# Interface edits in a minibinder against a Pseudonocardia subtilisin inhibitor domain

The target was a subtilisin inhibitor domain-containing protein from Pseudonocardia, and the sequence used may represent one domain of it. Its site consisted mostly of loops, with a few strand residues.

Target sequence: MVAGSTAADPAAFGDVAAFTSPTGNIACRVDGGEARCDVRNRQWTAEGIDGCTDPGLVVGRAGGARASCDGVPAPTDGTALGYDTHVTRGDVTCVSRRTGVECRDAASGHGFSAARASYRLY

Starting binder, 93 residues: NLEALLDIIQKIQMQQMKDQVTFAINQAARRSSSSSSSSSAARRRIRRIRRQARKAYKSMKKDFKKARKKLRKLQRSGASPKALRRLMDDMLE

Computed backbone of the complex, before any changes:
Amino acid sequence: MVAGSTAADPAAFGDVAAFTSPTGNIACRVDGGEARCDVRNRQWTAEGIDGCTDPGLVVGRAGGARASCDGVPAPTDGTALGYDTHVTRGDVTCVSRRTGVECRDAASGHGFSAARASYRLY
Amino acid sequence: NLEALLDIIQKIQMQQMKDQVTFAINQAARRSSSSSSSSSAARRRIRRIRRQARKAYKSMKKDFKKARKKLRKLQRSGASPKALRRLMDDMLE
């Protein structure tokens, strides 16, 4: 029997609750079964966040992925999460790529991707 | 050639933005088909979406113009591969 649980990115970064993309453009926090990422330099907006002081993308077990105008912003001084590495806390995994950050809640299958030019909520 | 790569990245990001705008417009139009009283509200939303899109397109063009100027300066000064890679990363994330 082949152990297939490590088919994802082998470069686990470690157990950090607050992190950023390597350029600092994307700041994230994973806490309480929920991931939030804030994109500083973005070319997009989403319904419900136009004019927000601190908009972000959120996913967690309590609900699907959404853009949010509320909540505590992600720390901007978190550890840089190297490209092609991931953080898992509980059921939530966030992956850092050259094209942005993706966070997914494995329990629900919901998630988001965030970058300067685009976002997705699923 | 890094300038060509910036051109490719810009085209990809412009297309992503266009797809998101098209989706938003179609969604707003779909709502109006359920009620005649809501059609003027949907038209206002669609006009707002288009206005915001024009601002975003212009901003993206400005950002890539600045990136090309910065790239040329870095190349003329003999900048390190790390500095060139950071510029590319700034435009991808």
């Amino acid at each position: 029997m082949v152990a297939g649980s490590t088919a994802a990115d082998p470069a686990a970064f470690g157990d950090v609750a607050a992190f950023t993309s390597p350029t600092g453009n994307i700041a994230c926090r994973v806490d309480g079964g929920e991931a939030r990422c804030d994109v500083r330099n973005r070319q997009w907006t989403a319904e419900g966040i136009d004019g927000c002081t601190d908009p972000g993308l959120v996913v967690g077990r309590a609900g699907g992925a959404r853009a949010s105008c509320d909540g505590v912003p992600a720390p901007t001084d978190g550890t840089a999460l190297g490209y092609d590495t991931h953080v898992t806390r509980g059921d939530v995994t966030c992956v850092s790529r050259r094209t942005g950050v993706e966070c997914r809640d494995a329990a629900s299958g919901h998630g988001f991707s965030a970058a300067r030019a685009s976002y997705r909520l699923y | 050639n890094l300038e060509a790569l910036l051109d490719i990245i810009q085209k990809i990001q412009m297309q992503q933005m266009k797809d998101q705008v098209t989706f938003a417009i179609n969604q707003a139009a779909r709502r109006s088909s359920s009620s005649s009283s809501s059609s003027s509200a949907a038209r206002r939303r669609i006009r707002r979406i288009r206005r915001q899109a024009r601002k975003a397109y212009k901003s993206m063009k400005k950002d890539f113009k600045k990136a090309r100027k910065k790239l040329r300066k870095l190349q003329r000064s003999g900048a390190s591969p790390k500095a060139l890679r950071r510029l590319m990363d700034d435009m991808l994330e």

Initially, binder helix 1 lay along target R116 to Y119, helix 2 passed target Q43, and helix 3 and the terminal residue met target S21, T23, Y83 and R98. All structures and effects on binding were computed predictions, not measurements. Each round edited the baseline, meaning the best design up to that point.

## 1. D63S and F64A

Swapped into the baseline, D63S and F64A were predicted to impair binding severely. In helix 2, D63 had hydrogen-bonded to target Q43 and formed a salt bridge with target R116, which F64 only grazed. Losing that charge pair may have mattered, but the variant could not be placed reliably and was discarded.

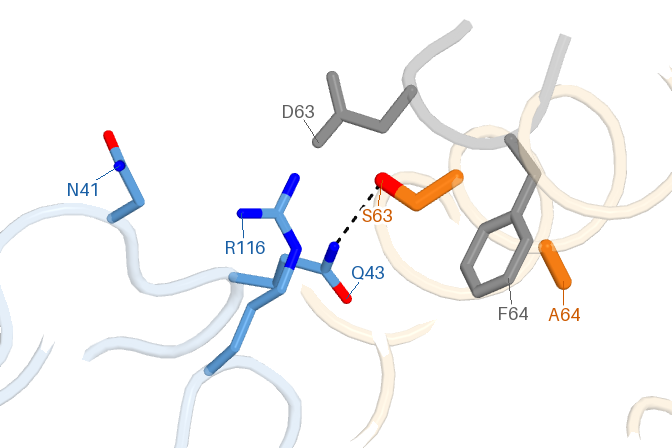
D63S and F64A near target N41, Q43 and R116, with old side chains gray, new ones orange and target residues blue. Here and below, any dashes link polar atoms that lie close in one sampled model; only those that persist from model to model count as bonds in the text.

## 2. Q20Y and M60H

Under Q20Y and M60H, the modelled interface became much weaker. In helix 1, Y20 rested against target S118 and Y119 but lacked glutamine's hydrogen bond to the Y119 backbone. In helix 2, H60 lost methionine's packing against target Q43. The binder shifted, giving up polar links to target R116, E47 and D50, and neither edit was kept.

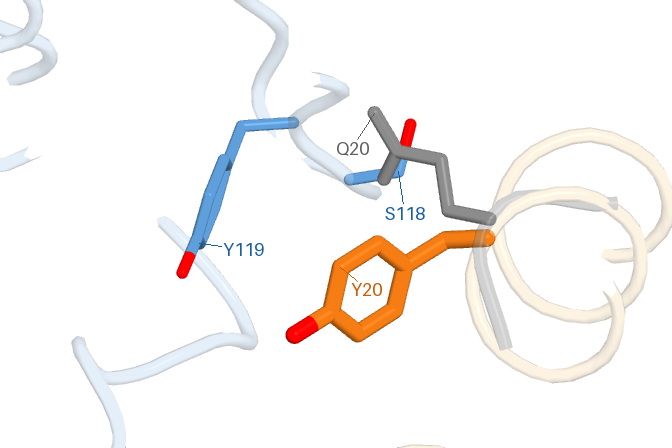
Q20Y beside target S118 and Y119, with the old binder laid onto the new pose.

## 3. M60N

With M60N, predicted affinity increased, and the variant became the baseline. Asparagine preserved the packing against target Q43 and added a hydrogen bond to it. Pairing the two amides probably outweighed the loss of binder M17's contact with that glutamine.

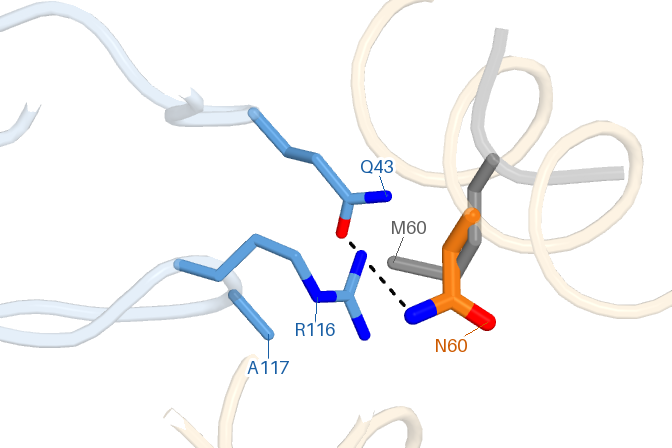
M60N with target Q43, R116 and A117.

## 4. Q20W, R86T and E93L

Q20W, R86T and E93L, placed in the baseline, shifted predicted binding sharply for the worse and were dropped. The original side chains had hydrogen-bonded to the target: Q20 to the Y119 backbone, R86 to the T23 backbone, and E93 to S21, T23 and Y83. No dependable pose emerged, and the edits' effects could not be separated.

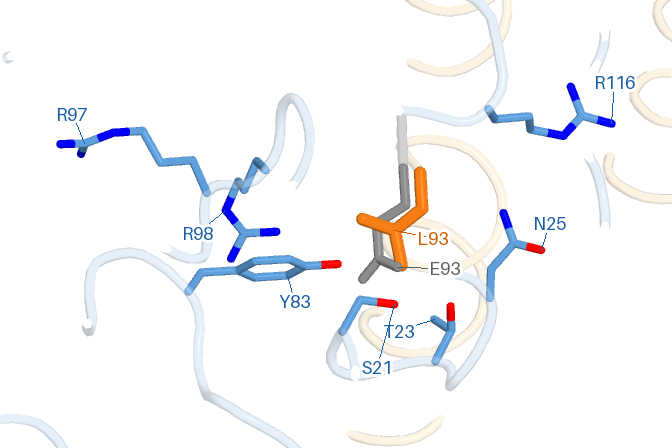
E93L with target S21, T23, Y83 and neighboring residues.

## 5. Q20V, D63Y and E93S

Introducing Q20V, D63Y and E93S greatly impaired computed binding, so the baseline stood. The binder's placement was uncertain. On chemical grounds, valine could not replace Q20's hydrogen bond, tyrosine lacked the charge to pair with target R116, and serine was probably too short to span E93's partners.

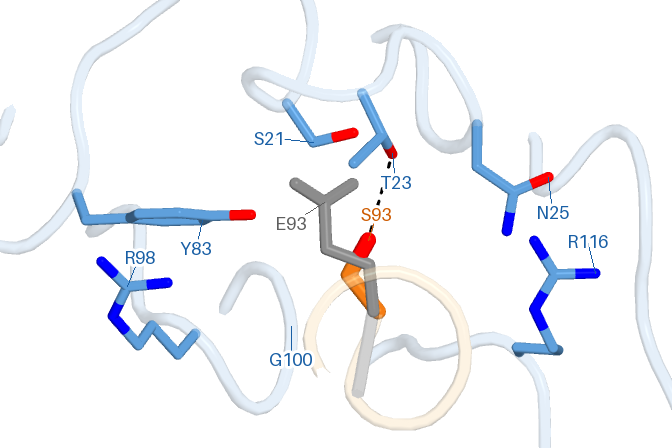
E93S near target S21, T23, N25 and Y83.

## 6. Q20F, R45Y and F64D

Under Q20F, R45Y and F64D, the predicted interface became far weaker, and the set was rejected. The edits removed the side chain bonded to target Y119's backbone and the helix 2 arginine paired with target E47. Either loss could have contributed, but the new contacts were unresolved.

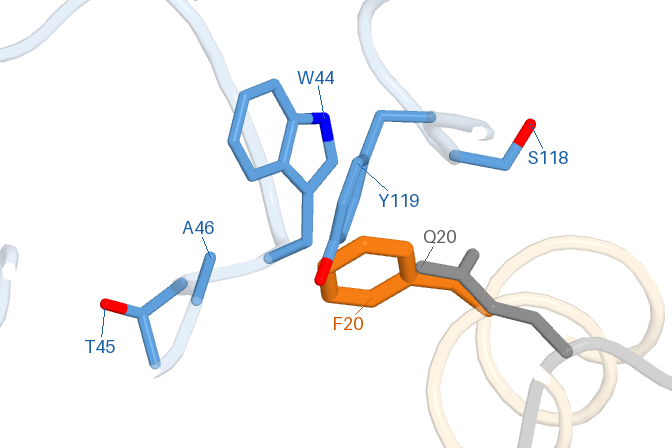
Q20F near target W44, S118 and Y119, with the variant laid onto the earlier design's pose.

## 7. Q20E, D63E and E93D

With Q20E, D63E and E93D, expected affinity decreased, and none was retained. E20 and E63 only brushed the target, losing their predecessors' polar bonds, while binder R85 approached the like-charged target R98. D93 still hydrogen-bonded to target S21, T23 and Y83, though no longer to the T23 backbone, suggesting that a shorter carboxylate could do part of glutamate's job.

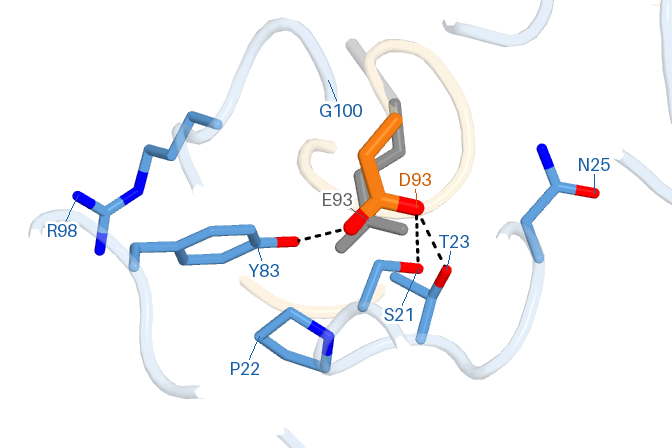
E93D with target S21, T23, N25, Y83 and R98.

## 8. E93L

E93L alone shifted predicted binding very unfavorably and was discarded. Leucine's side chain could not accept the hydrogen bonds that glutamate had received from target S21, T23 and Y83, and no reliable pose remained. This single edit suggested that the hydroxyl cluster was a major anchoring point.

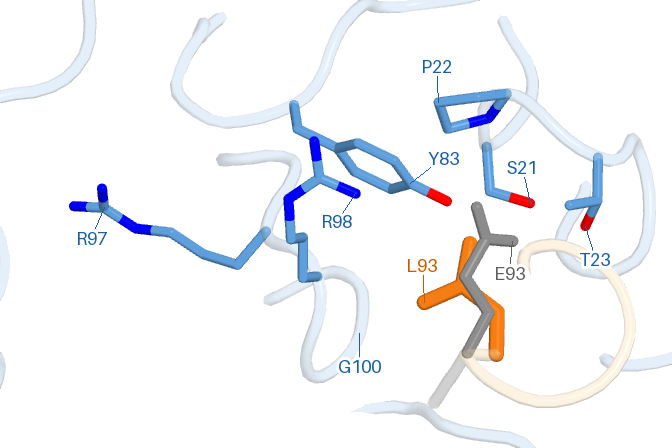
E93L beside target S21, P22, T23 and Y83.

## 9. Q20L and F23R

Swapped into the baseline, Q20L and F23R boosted predicted binding, and both were carried forward. L20 gave up a hydrogen bond but packed against target W44 as well as Y119. R23 lightly touched target Y119, whereas F23 had had no consistent partner. Leucine's fit against two aromatic rings was a plausible cause, although it was not tested alone.

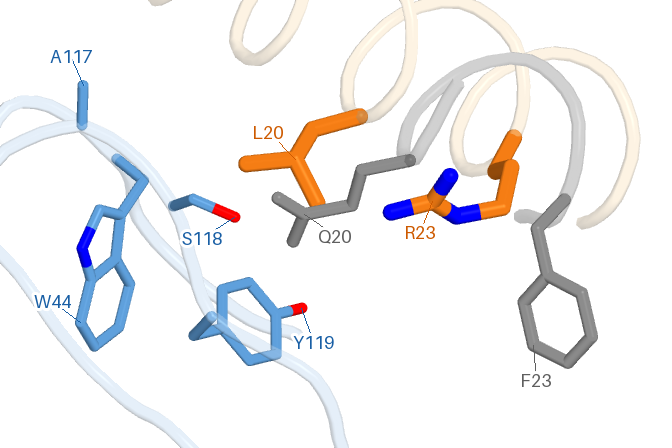
Q20L and F23R with target W44, A117, S118 and Y119.

## 10. A56E and E93L

Under A56E and E93L, the computed interface became much weaker, and the pair was dropped. The binder adopted a different pose. Whereas A56 had grazed target Q43, E56 formed a salt bridge with target R42. L93 leaned on target T99, but these contacts apparently could not replace glutamate's hydrogen bonds.

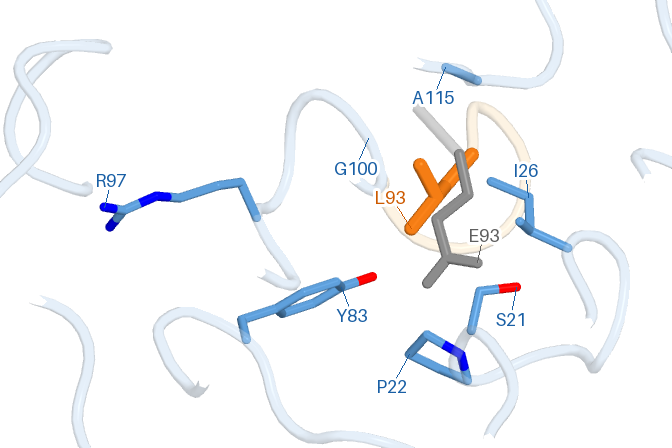
E93L near target S21, I26, Y83 and A115.

## 11. R45A and L92R

With R45A and L92R, predicted affinity fell steeply, leaving the baseline unchanged. Alanine removed the salt bridge to target E47, and arginine put a positive charge where L92, in helix 3, had packed against target R98. Repulsion there was plausible, but no trustworthy pose was available to show it.

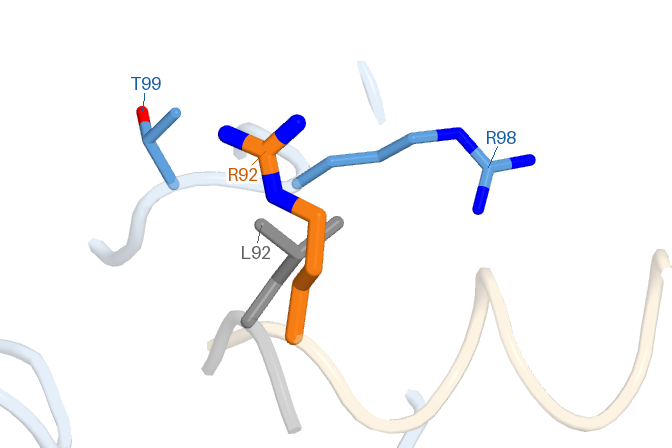
L92R beside target R98 and T99.

## 12. Q13N, Q16R and R86H

Q13N, Q16R and R86H together shifted predicted binding favorably and entered the baseline. N13 kept contact with target A117, and R16 exchanged packing against target S118 for a hydrogen bond to the target T99 backbone. H86 stayed against target T23 without arginine's hydrogen bond.

Elsewhere, binder R23 gained a bond to the target Y119 backbone and binder D90 a salt bridge with target R116, while binder N60 lost target Q43. The benefit may thus have been spread across the interface.

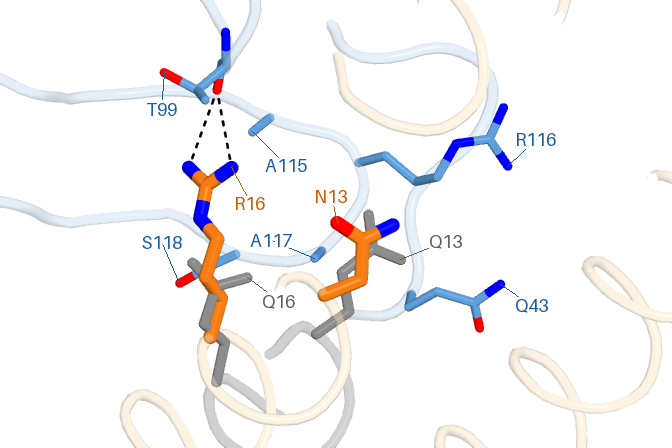
Q13N and Q16R with target T99, R116, A117 and S118.

## 13. R45K, L92A and E93M

Introducing R45K, L92A and E93M severely impaired modelled binding, and all were rejected. No clear pose was found. Lysine conserved the charge facing target E47, so likelier causes were the loss of E93's carboxylate and of L92's bulk against target R98 and T99.

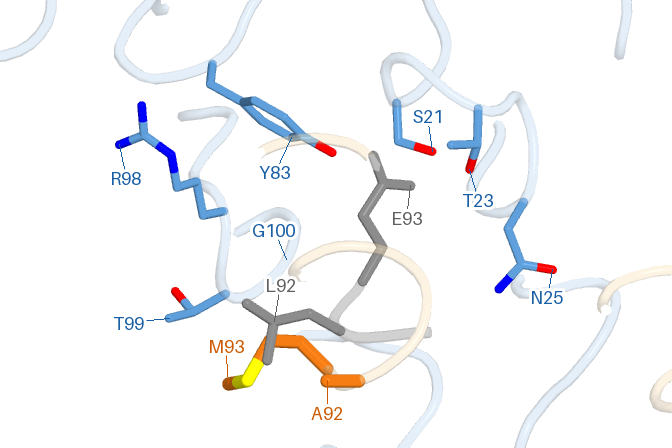
E93M and L92A near target S21, T23, Y83, R98 and T99.

## 14. Q27R and D90S

Under Q27R and D90S, the predicted interface became neither appreciably stronger nor weaker, and the baseline was retained. Binder position 27 had no stable contact before or after. S90 still packed against target T23 but lost aspartate's polar bonds to target T23 and R116, which therefore appeared dispensable here.

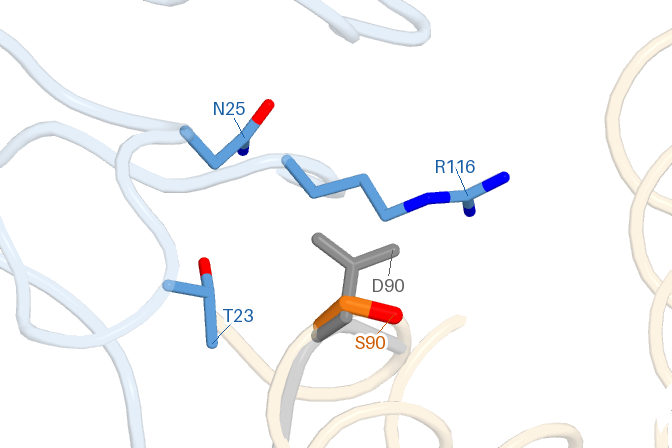
D90S with target T23, N25 and R116.

## 15. Q52L, D89W and E93L

With Q52L, D89W and E93L, expected affinity decreased greatly, and the edits were dropped. In a different pose, L52 met target G51, and W89 lay against target R98 without aspartate's salt bridge. L93 made only backbone hydrogen bonds. Given round 8, E93L may have sufficed to cause the decline.

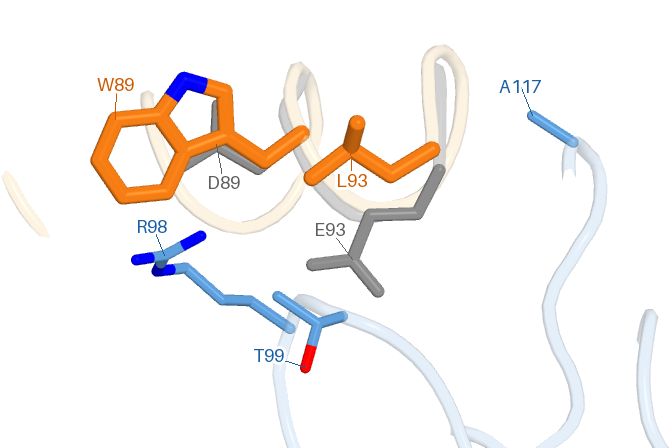
E93L and D89W near target R98, T99 and A117, with the old binder laid onto the new pose.

## 16. L20M and K62R

L20M and K62R left predicted binding about where it was and were not adopted. M20 preserved the packing against target W44 and Y119 and also reached S118, suggesting that either flexible hydrophobic side chain suited this patch. Binder position 62 made no lasting contact in either form.

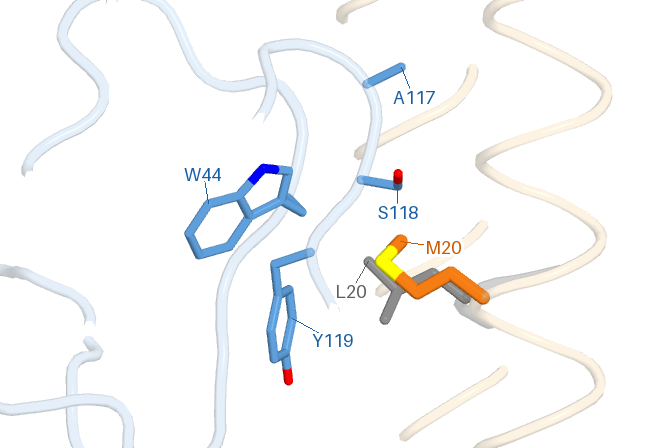
L20M with target W44, A117, S118 and Y119.

## 17. N13S and R16Y

Swapped into the baseline, N13S and R16Y strongly impaired computed binding and were discarded. S13 scarcely reached target A117, while Y16 packed there instead of bonding to the target T99 backbone. Looser packing at position 13 or the loss of arginine's long hydrogen-bonding reach could have been responsible.

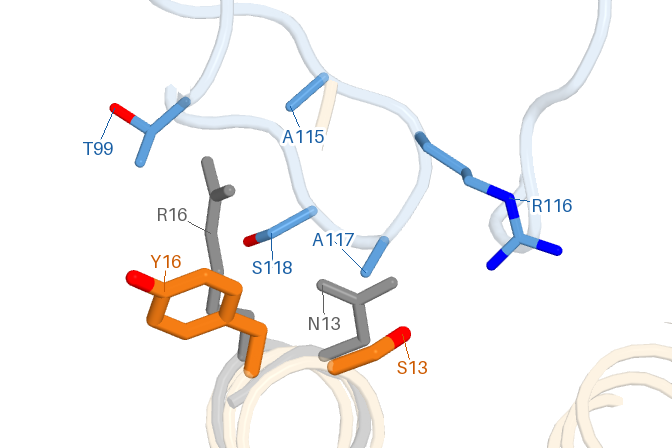
R16Y and N13S near target T99, R116, A117 and S118.

## 18. R23K, R45E and D89K

Under R23K, R45E and D89K, the modelled interface became far weaker, so the baseline stood. R23 had bonded to the target Y119 backbone, and the other edits reversed charges that had paired with target E47 and R98. Repulsion was a reasonable explanation, though the pose was unresolved.

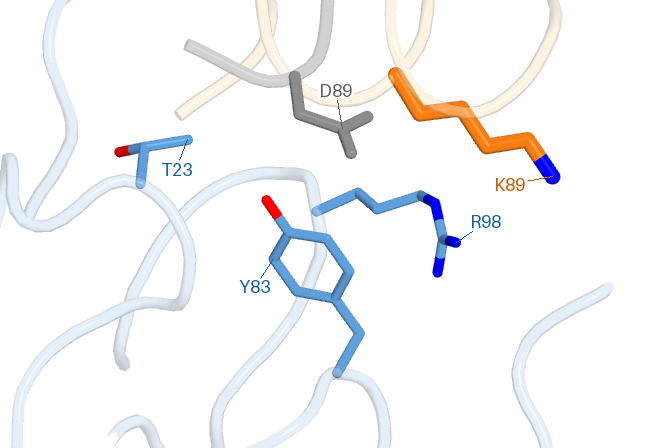
D89K with target T23, Y83 and R98.

## 19. R23Q, A56T and E93Q

With R23Q, A56T and E93Q, predicted affinity dropped sharply, and the variant was rejected. It had no reliable pose. Glutamine's similarity in size to E93 hinted that charge mattered at the hydroxyl cluster, but losing binder R23 beside target Y119 or adding bulk near target Q43 may also have contributed.

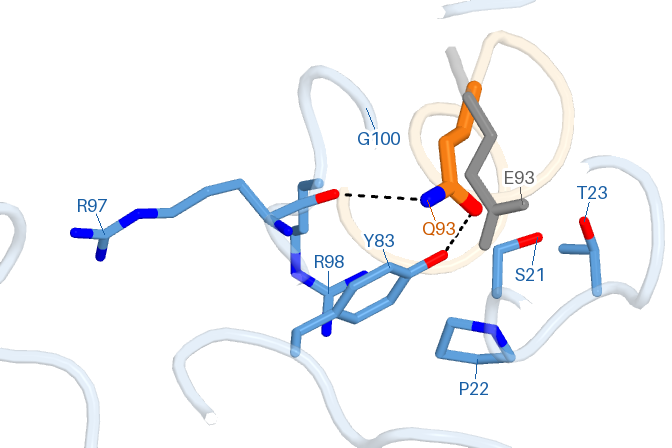
E93Q near target S21, T23, Y83 and R98.

## The resulting design and the target's preferences

The best design came from round 12 and carried Q13N, Q16R, Q20L, F23R, M60N and R86H. Its interface was modelled with confidence, and its predicted binding was far better than that of the start.

Final sequence: NLEALLDIIQKINMQRMKDLVTRAINQAARRSSSSSSSSSAARRRIRRIRRQARKAYKSNKKDFKKARKKLRKLQRSGASPKALRHLMDDMLE

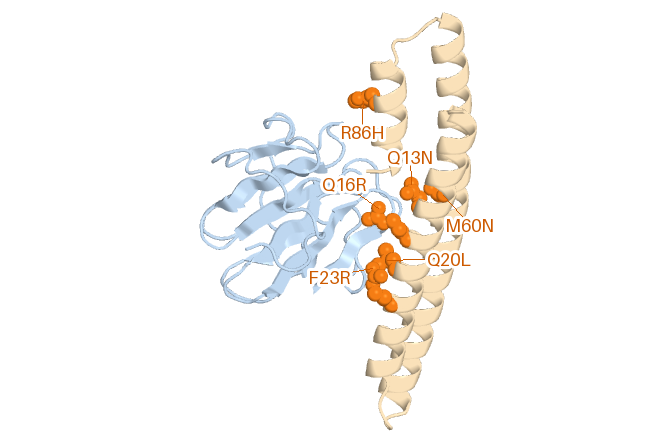
The final complex, with the target pale blue, the binder pale orange and side chains differing from the start as orange spheres.

The predictions most clearly favored glutamate at binder position 93, facing target S21, T23 and Y83. Every variant with a neutral residue there fared much worse, while the one with aspartate declined less. They also favored keeping binder R45, D63 and D89 opposite target E47, R116 and R98, respectively, and binder L92 against target R98 and T99, although this evidence came from combined edits.

On helix 1, the preferred combination was leucine or methionine at 20 against target W44 and Y119, asparagine at 13 against target A117, and arginines at 16 and 23 reaching the target backbone. Asparagine at binder position 60 helped on its own, though its bond to target Q43 did not persist. Positions 27, 62 and 90 tolerated the changes tried. The predictions argued against neutralizing E93 and, less directly, against reversing the paired charges or placing aromatic residues at binder positions 16 and 20.